# Substitutions in a nanobody against the ascorbate-specific PTS system EIIA component

The target is the ascorbate-specific PTS system EIIA component from Clostridia: MDKILNESHIRIKEKAADWEEAVRKAGAVLVEEGSIRPAYVEKMIQSVKELGPYIVIMPGFALAHAAPCEDVVKSDMALITLDTPVEFGSPNDPVSVLLCLGCTDSTSHLDTLSRVAETLLVEERIDMIAKADSVEEVVRIMAGKEMPA

The starting nanobody, numbered sequentially along its chain: EVQLLESGGGLVQPGGSLRLSCAASGRISFAGGMGWFRQAPGKGREFVATIALSNDLTYYGDSVKGRFTISRDNSKNTAYLQMNSLRAEDTAVYYCAAQDFFSPGFRRPEEYDYWGQGTQVTVSS

All structures and outcomes here are computational predictions, not measurements.

## Phenylalanine 30 to tyrosine and proline 104 to phenylalanine

With these two substitutions, predicted affinity is far lower than for the starting design. Originally, Phe30 in CDR1 rests against target Met58 and Leu121, and Pro104 in CDR3 against target Tyr54. The variant cannot be placed reliably on the target, so contacts do not reveal whether the added hydroxyl, the bulky ring or both are responsible.

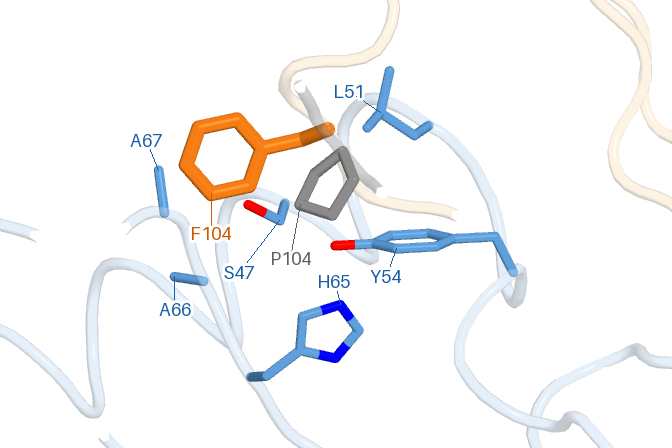
Proline 104 to phenylalanine, with the old side chain gray, the new one orange and target residues, including Leu51, Tyr54 and His65, blue. These views use one predicted model apiece and draw its polar contacts as dashes; the discussion ignores those that don't recur across predictions.

## Serine 54 to glutamine and tyrosine 59 to serine

This CDR2 pair underperforms the starting design by a wide margin in silico. Ser54 touches target Ile57 and forms a backbone hydrogen bond with target Asn92, while Tyr59 lies against target Leu51 and hydrogen-bonds to its backbone. No dependable binding mode emerges for the variant. Crowding at 54 and lost reach at 59 are both plausible causes.

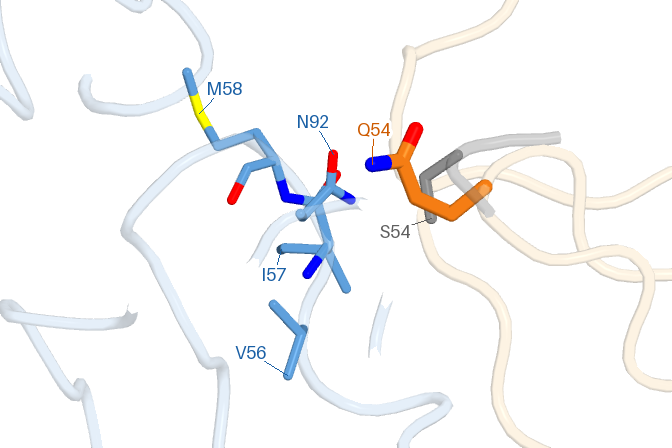
Serine 54 to glutamine, beside target Val56, Ile57, Met58 and Asn92.

## Leucine 57 to tryptophan and proline 104 to arginine

The predicted effect is negative, and the starting design remains the running best. Leu57 contacts target Pro53 and Tyr54, whereas Trp57 contacts target Pro53 and Pro91. Arg104 gives up proline's contact with target Tyr54 and only grazes target Ala67 and Ser106.

The nanobody also shifts, its Phe30 leaving target Met58 for Leu113 and Ala117. Both substitutions lose packing on target Tyr54, which may explain the decline.

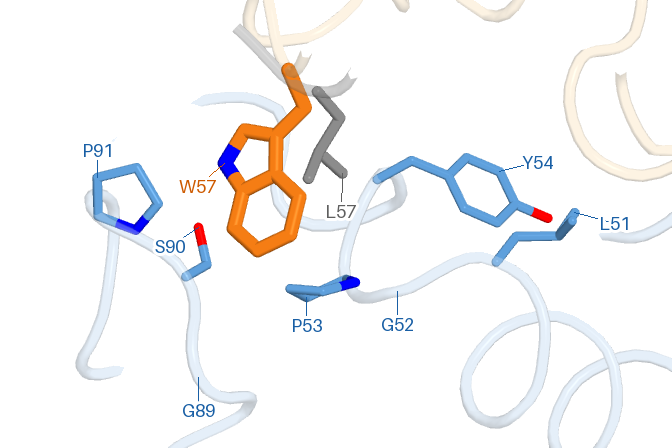
Leucine 57 to tryptophan, near target Pro53, Tyr54 and Pro91.

## Glycine 33 to alanine and glycine 105 to aspartate

This variant outperforms the starting design in silico and becomes the running best. Neither glycine has a stable target contact; Ala33 has none either, and Asp105 only brushes target Ala67. Elsewhere, binder Phe30 picks up target Ile57, and binder Asn55 gains a hydrogen bond to the backbone of target Tyr54. Replacing flexible glycines may steady the loops, though neither substitution can be credited alone.

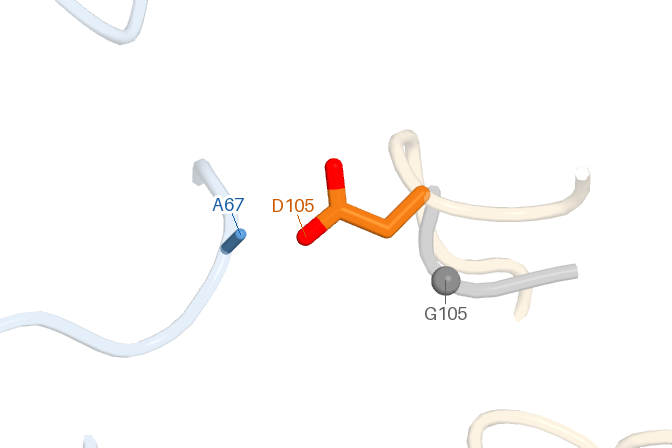
Glycine 105 to aspartate, next to target Ala67.

## Serine 54 to isoleucine

Predicted affinity falls far below that of the running best. Ser54 sits against target Ile57, so a hydrophobic replacement might seem suitable, yet the variant has no trustworthy placement. A branched side chain may simply not fit so close to this target loop.

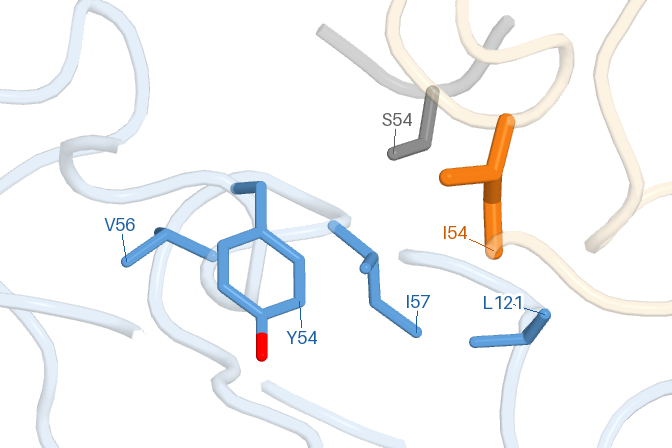
Serine 54 to isoleucine, with target Tyr54, Val56 and Ile57.

## Serine 103 to phenylalanine

The predicted effect is positive, and Phe103 joins Ala33 and Asp105 in the running best. Ser103 has no lasting contact, whereas the phenyl ring reaches target His65, Pro68 and Ser106. Aromatic rings pack well against histidine and proline, so the gain probably comes from covering loop surface that serine leaves unused.

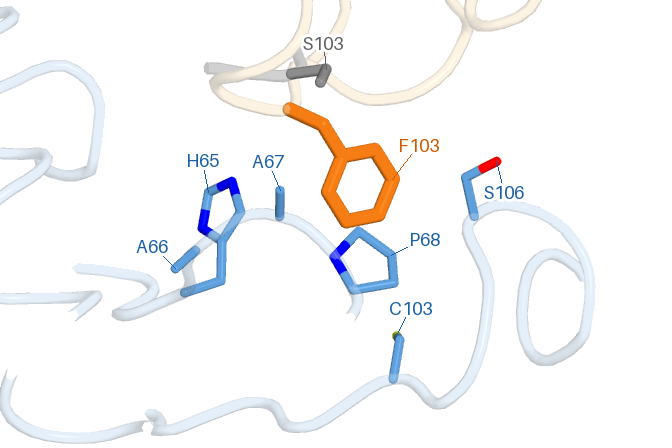
Serine 103 to phenylalanine, among target His65, Pro68 and Ser106.

## Tyrosine 59 to methionine

Methionine here underperforms the running best heavily in silico. The hydrogen bond from Tyr59 to the backbone of target Leu51 disappears, and packing on that leucine dwindles to a glancing touch. Methionine has neither a hydroxyl nor a rigid ring, which likely explains the loss. A new hydrogen bond from binder Asn55 to the backbone of target Pro53 does not compensate.

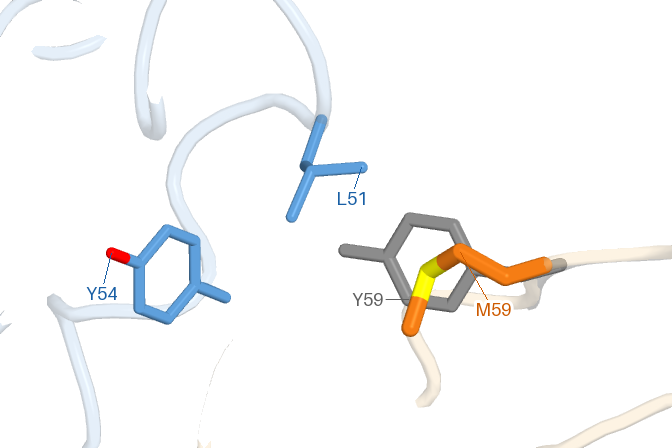
Tyrosine 59 to methionine, beside target Leu51 and Tyr54.

## Phenylalanine 30 to isoleucine

Predicted affinity is essentially unchanged, so the running best keeps Phe30. The ring touches target Ile57, Met58 and Leu121, while the smaller Ile30 retains only the last. Binder Ser54 regains its backbone hydrogen bond with target Asn92. Either that bond offsets the lost packing, or the ring's extra contacts contribute little.

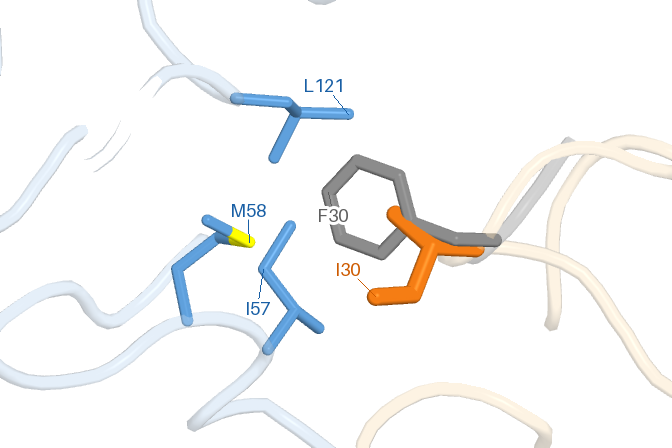
Phenylalanine 30 to isoleucine, near target Ile57, Met58 and Leu121.

## Aspartate 100 to glutamate

The predicted effect is neutral, and the substitution is not kept. Asp100 has no persistent partner on the target, while glutamate, one methylene longer, reaches target Leu110 on a helix. A flexible, charged side chain probably gains little from resting on a leucine.

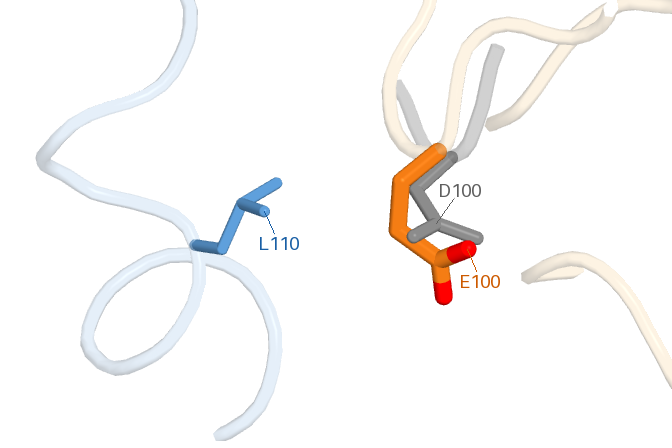
Aspartate 100 to glutamate, next to target Leu110.

## Leucine 57 to isoleucine and tyrosine 59 to leucine

In silico, this pair underperforms the running best. Ile57 preserves the contacts with target Pro53 and Tyr54. Leu59 still lies against target Leu51 but cannot make tyrosine's hydrogen bond to its backbone. That missing bond is a likely cause, in line with the Met59 variant, although a cost from Ile57 cannot be excluded.

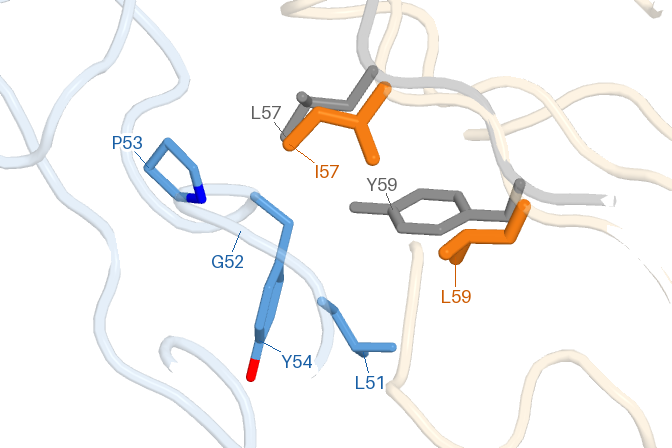
Leucine 57 to isoleucine and tyrosine 59 to leucine, along target Leu51, Gly52, Pro53 and Tyr54.

## Asparagine 55 to tryptophan and proline 104 to tryptophan

Predicted affinity is much lower with the two tryptophans. In the running best, Asn55 hydrogen-bonds to the backbone of target Tyr54 and Val56, and Pro104 nestles among target Ser47, Tyr54, Ala66 and Ala67. The variant's position is too uncertain to assign contacts. Either site may be too tight for an indole ring.

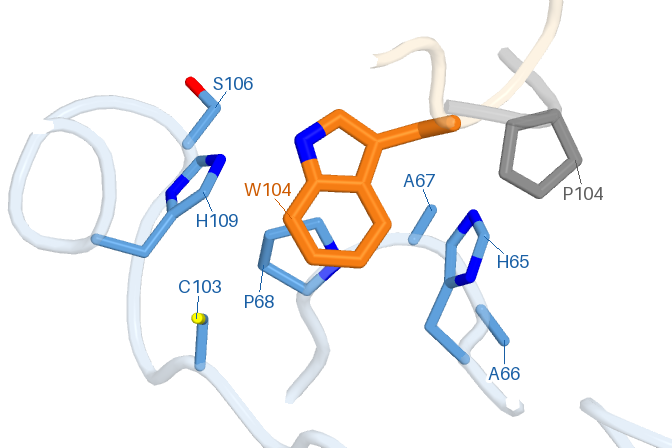
Proline 104 to tryptophan, with target His65, Ala66, Ala67 and Pro68.

## Serine 54 to aspartate and glutamate 111 to aspartate

Together these have a strongly negative predicted effect. Asp54 touches target Ile57 as serine does, but puts a charge beside a hydrophobic side chain. In CDR3, Glu111 hydrogen-bonds to target Ser106, which the shorter Asp111 scarcely reaches. Either change could account for the drop.

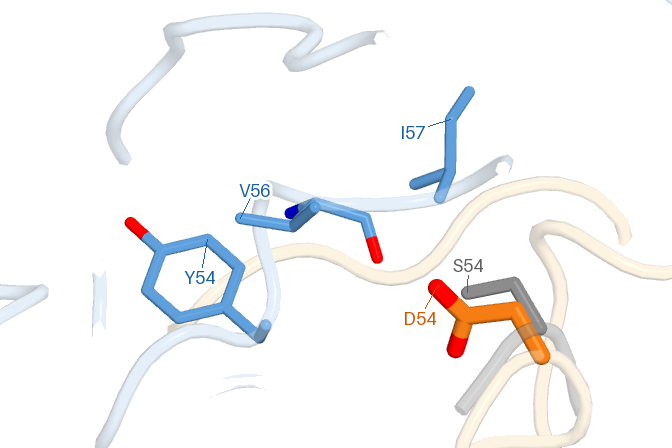
Serine 54 to aspartate, near target Tyr54, Val56 and Ile57.

## Phenylalanine 101 to tryptophan and proline 104 to isoleucine

The variant falls far short of the running best in silico. Phe101 contacts target Leu63, His65, Leu101 and Leu113; Trp101 loses target His65 and Leu101 and adds Ala117. Ile104 keeps target Tyr54 but trades target Ser47, Ala66 and Ala67 for Leu51. Binder Phe103 also leaves target Pro68, suggesting that one or both larger residues unseat this stretch of CDR3.

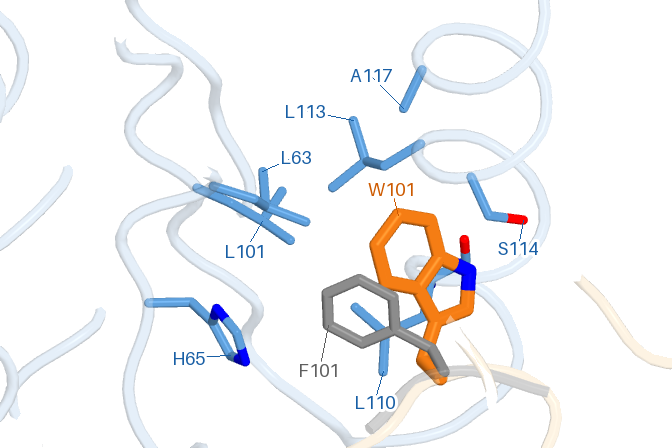
Phenylalanine 101 to tryptophan, among target Leu63, His65, Leu101, Leu113 and Ala117.

## Aspartate 105 to asparagine

The amide performs on a par with the running best in silico, and Asp105 stays. Both side chains rest on target Ala67, and binder Phe103 adds a contact with target Cys103 without evident benefit. The negative charge at 105 therefore seems unimportant.

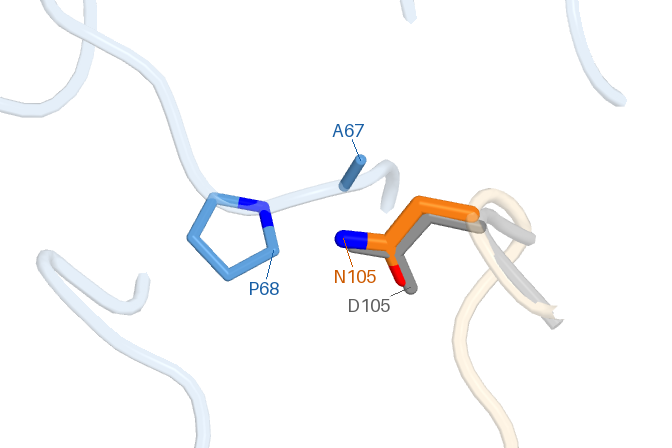
Aspartate 105 to asparagine, beside target Ala67 and Pro68.

## Phenylalanine 30 to isoleucine and alanine 52 to leucine

Predicted affinity is higher, and both substitutions enter the running best. Ala52 has no stable contact, but Leu52 reaches target Tyr54. Ile30 again keeps target Leu121 while losing Ile57 and Met58. Binder Ser54 recovers its backbone hydrogen bond with target Asn92, and binder Asn55 touches target Pro91 and moves a hydrogen bond from the backbone of target Tyr54 to that of Pro53.

Because Ile30 alone is neutral, the gain probably comes from Leu52 meeting the aromatic ring, though the two substitutions may cooperate.

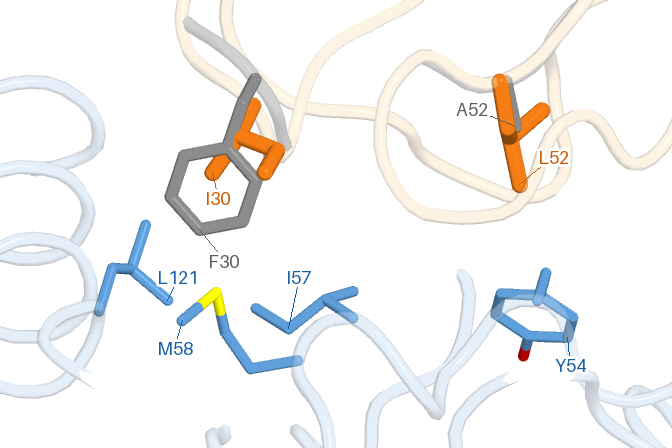
Phenylalanine 30 to isoleucine and alanine 52 to leucine, with target Tyr54, Ile57, Met58 and Leu121.

## Phenylalanine 102 to isoleucine

This substitution underperforms the new running best in silico. The backbone hydrogen bond to target His65 survives, but Ile102 loses phenylalanine's packing on target Tyr54, presumably because it is too short. Nearby contacts change too, with binder Asn55 losing its bond to target Pro53 and binder Leu57 leaving target Gly52.

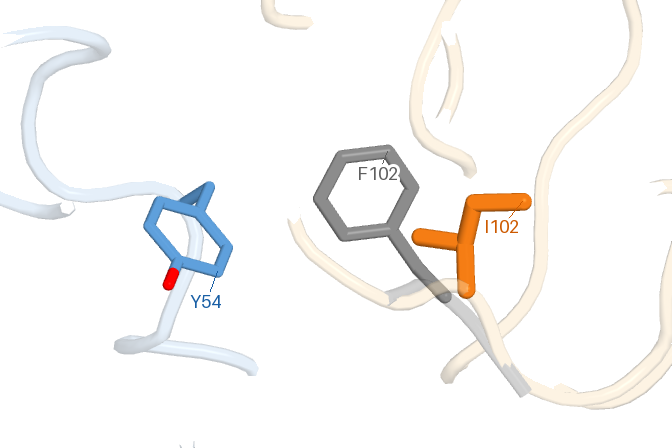
Phenylalanine 102 to isoleucine, next to target Tyr54.

## Leucine 57 to asparagine

Asparagine lowers predicted affinity, so Leu57 is retained. Leucine covers target Gly52, Pro53 and Tyr54, whereas Asn57 only skims these and target Leu51. The two side chains are similar in size, which suggests that a polar amide is a poor match for this largely nonpolar surface.

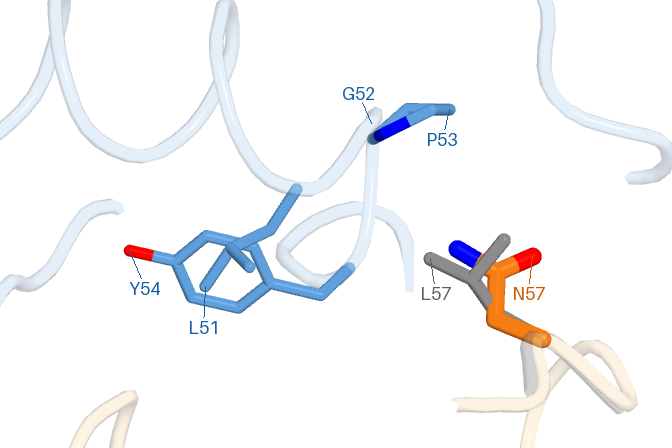
Leucine 57 to asparagine, along target Leu51, Gly52, Pro53 and Tyr54.

## Proline 104 to valine

The predicted effect is sharply negative, and Pro104 stays. Proline contacts target Leu51, Tyr54, Ala66 and Ala67. Valine keeps all but Ala66, and binder Leu57 slips off target Gly52. These small changes hardly explain so large a drop. Proline's constrained backbone may hold CDR3 in shape, which would fit the decline in every variant that replaces it.

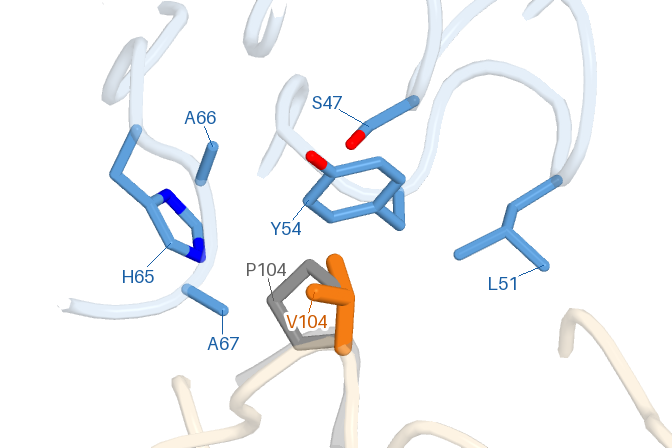
Proline 104 to valine, among target Leu51, Tyr54, Ala66 and Ala67.

## The final design and what the target favors

The best design overall carries phenylalanine 30 to isoleucine, glycine 33 to alanine, alanine 52 to leucine, serine 103 to phenylalanine and glycine 105 to aspartate. It far outperforms the starting design in silico, and its interface is predicted with confidence.

Its sequence: EVQLLESGGGLVQPGGSLRLSCAASGRISIAGAMGWFRQAPGKGREFVATILLSNDLTYYGDSVKGRFTISRDNSKNTAYLQMNSLRAEDTAVYYCAAQDFFFPDFRRPEEYDYWGQGTQVTVSS

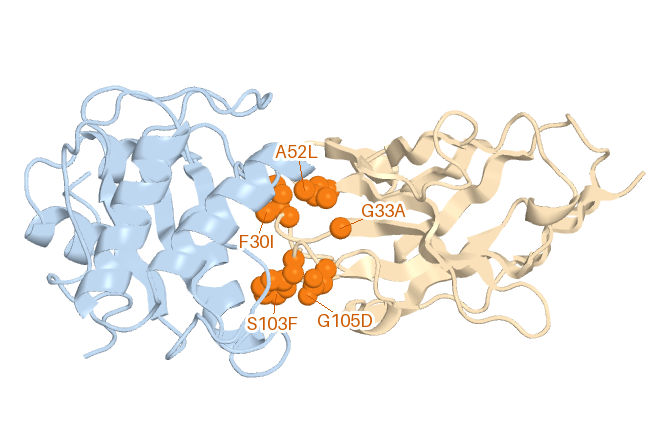
The whole final complex, with the target pale blue, the binder pale orange and side chains that differ from the start as orange spheres.

The predictions favor a binder that surrounds target Tyr54 with nonpolar side chains, here Leu52, Leu57, Phe102 and Pro104. CDR3 extends this surface with phenyl rings: Phe101 on target Leu63, His65 and Leu101, and Phe103 on the loops around target Pro68. Hydrogen bonds accompany the packing, from Tyr59 to the backbone of target Leu51 and, with less direct evidence of their value, from Asn55 to the backbone of target Pro53 and Val56 and from Glu111 to target Ser106.

They also favor a small serine at binder position 54 and the joint replacement of Gly33 and Gly105, while positions 30, 100 and 105 tolerate the conservative changes tried. They argue against replacing Pro104 or Tyr59, enlarging Ser54, making position 57 polar or removing the ring at 102. No variant that adds a tryptophan helps, though none tests one alone. Against this target, predicted gains come from keeping the core contacts and adding hydrophobic packing where small residues do not yet reach the surface.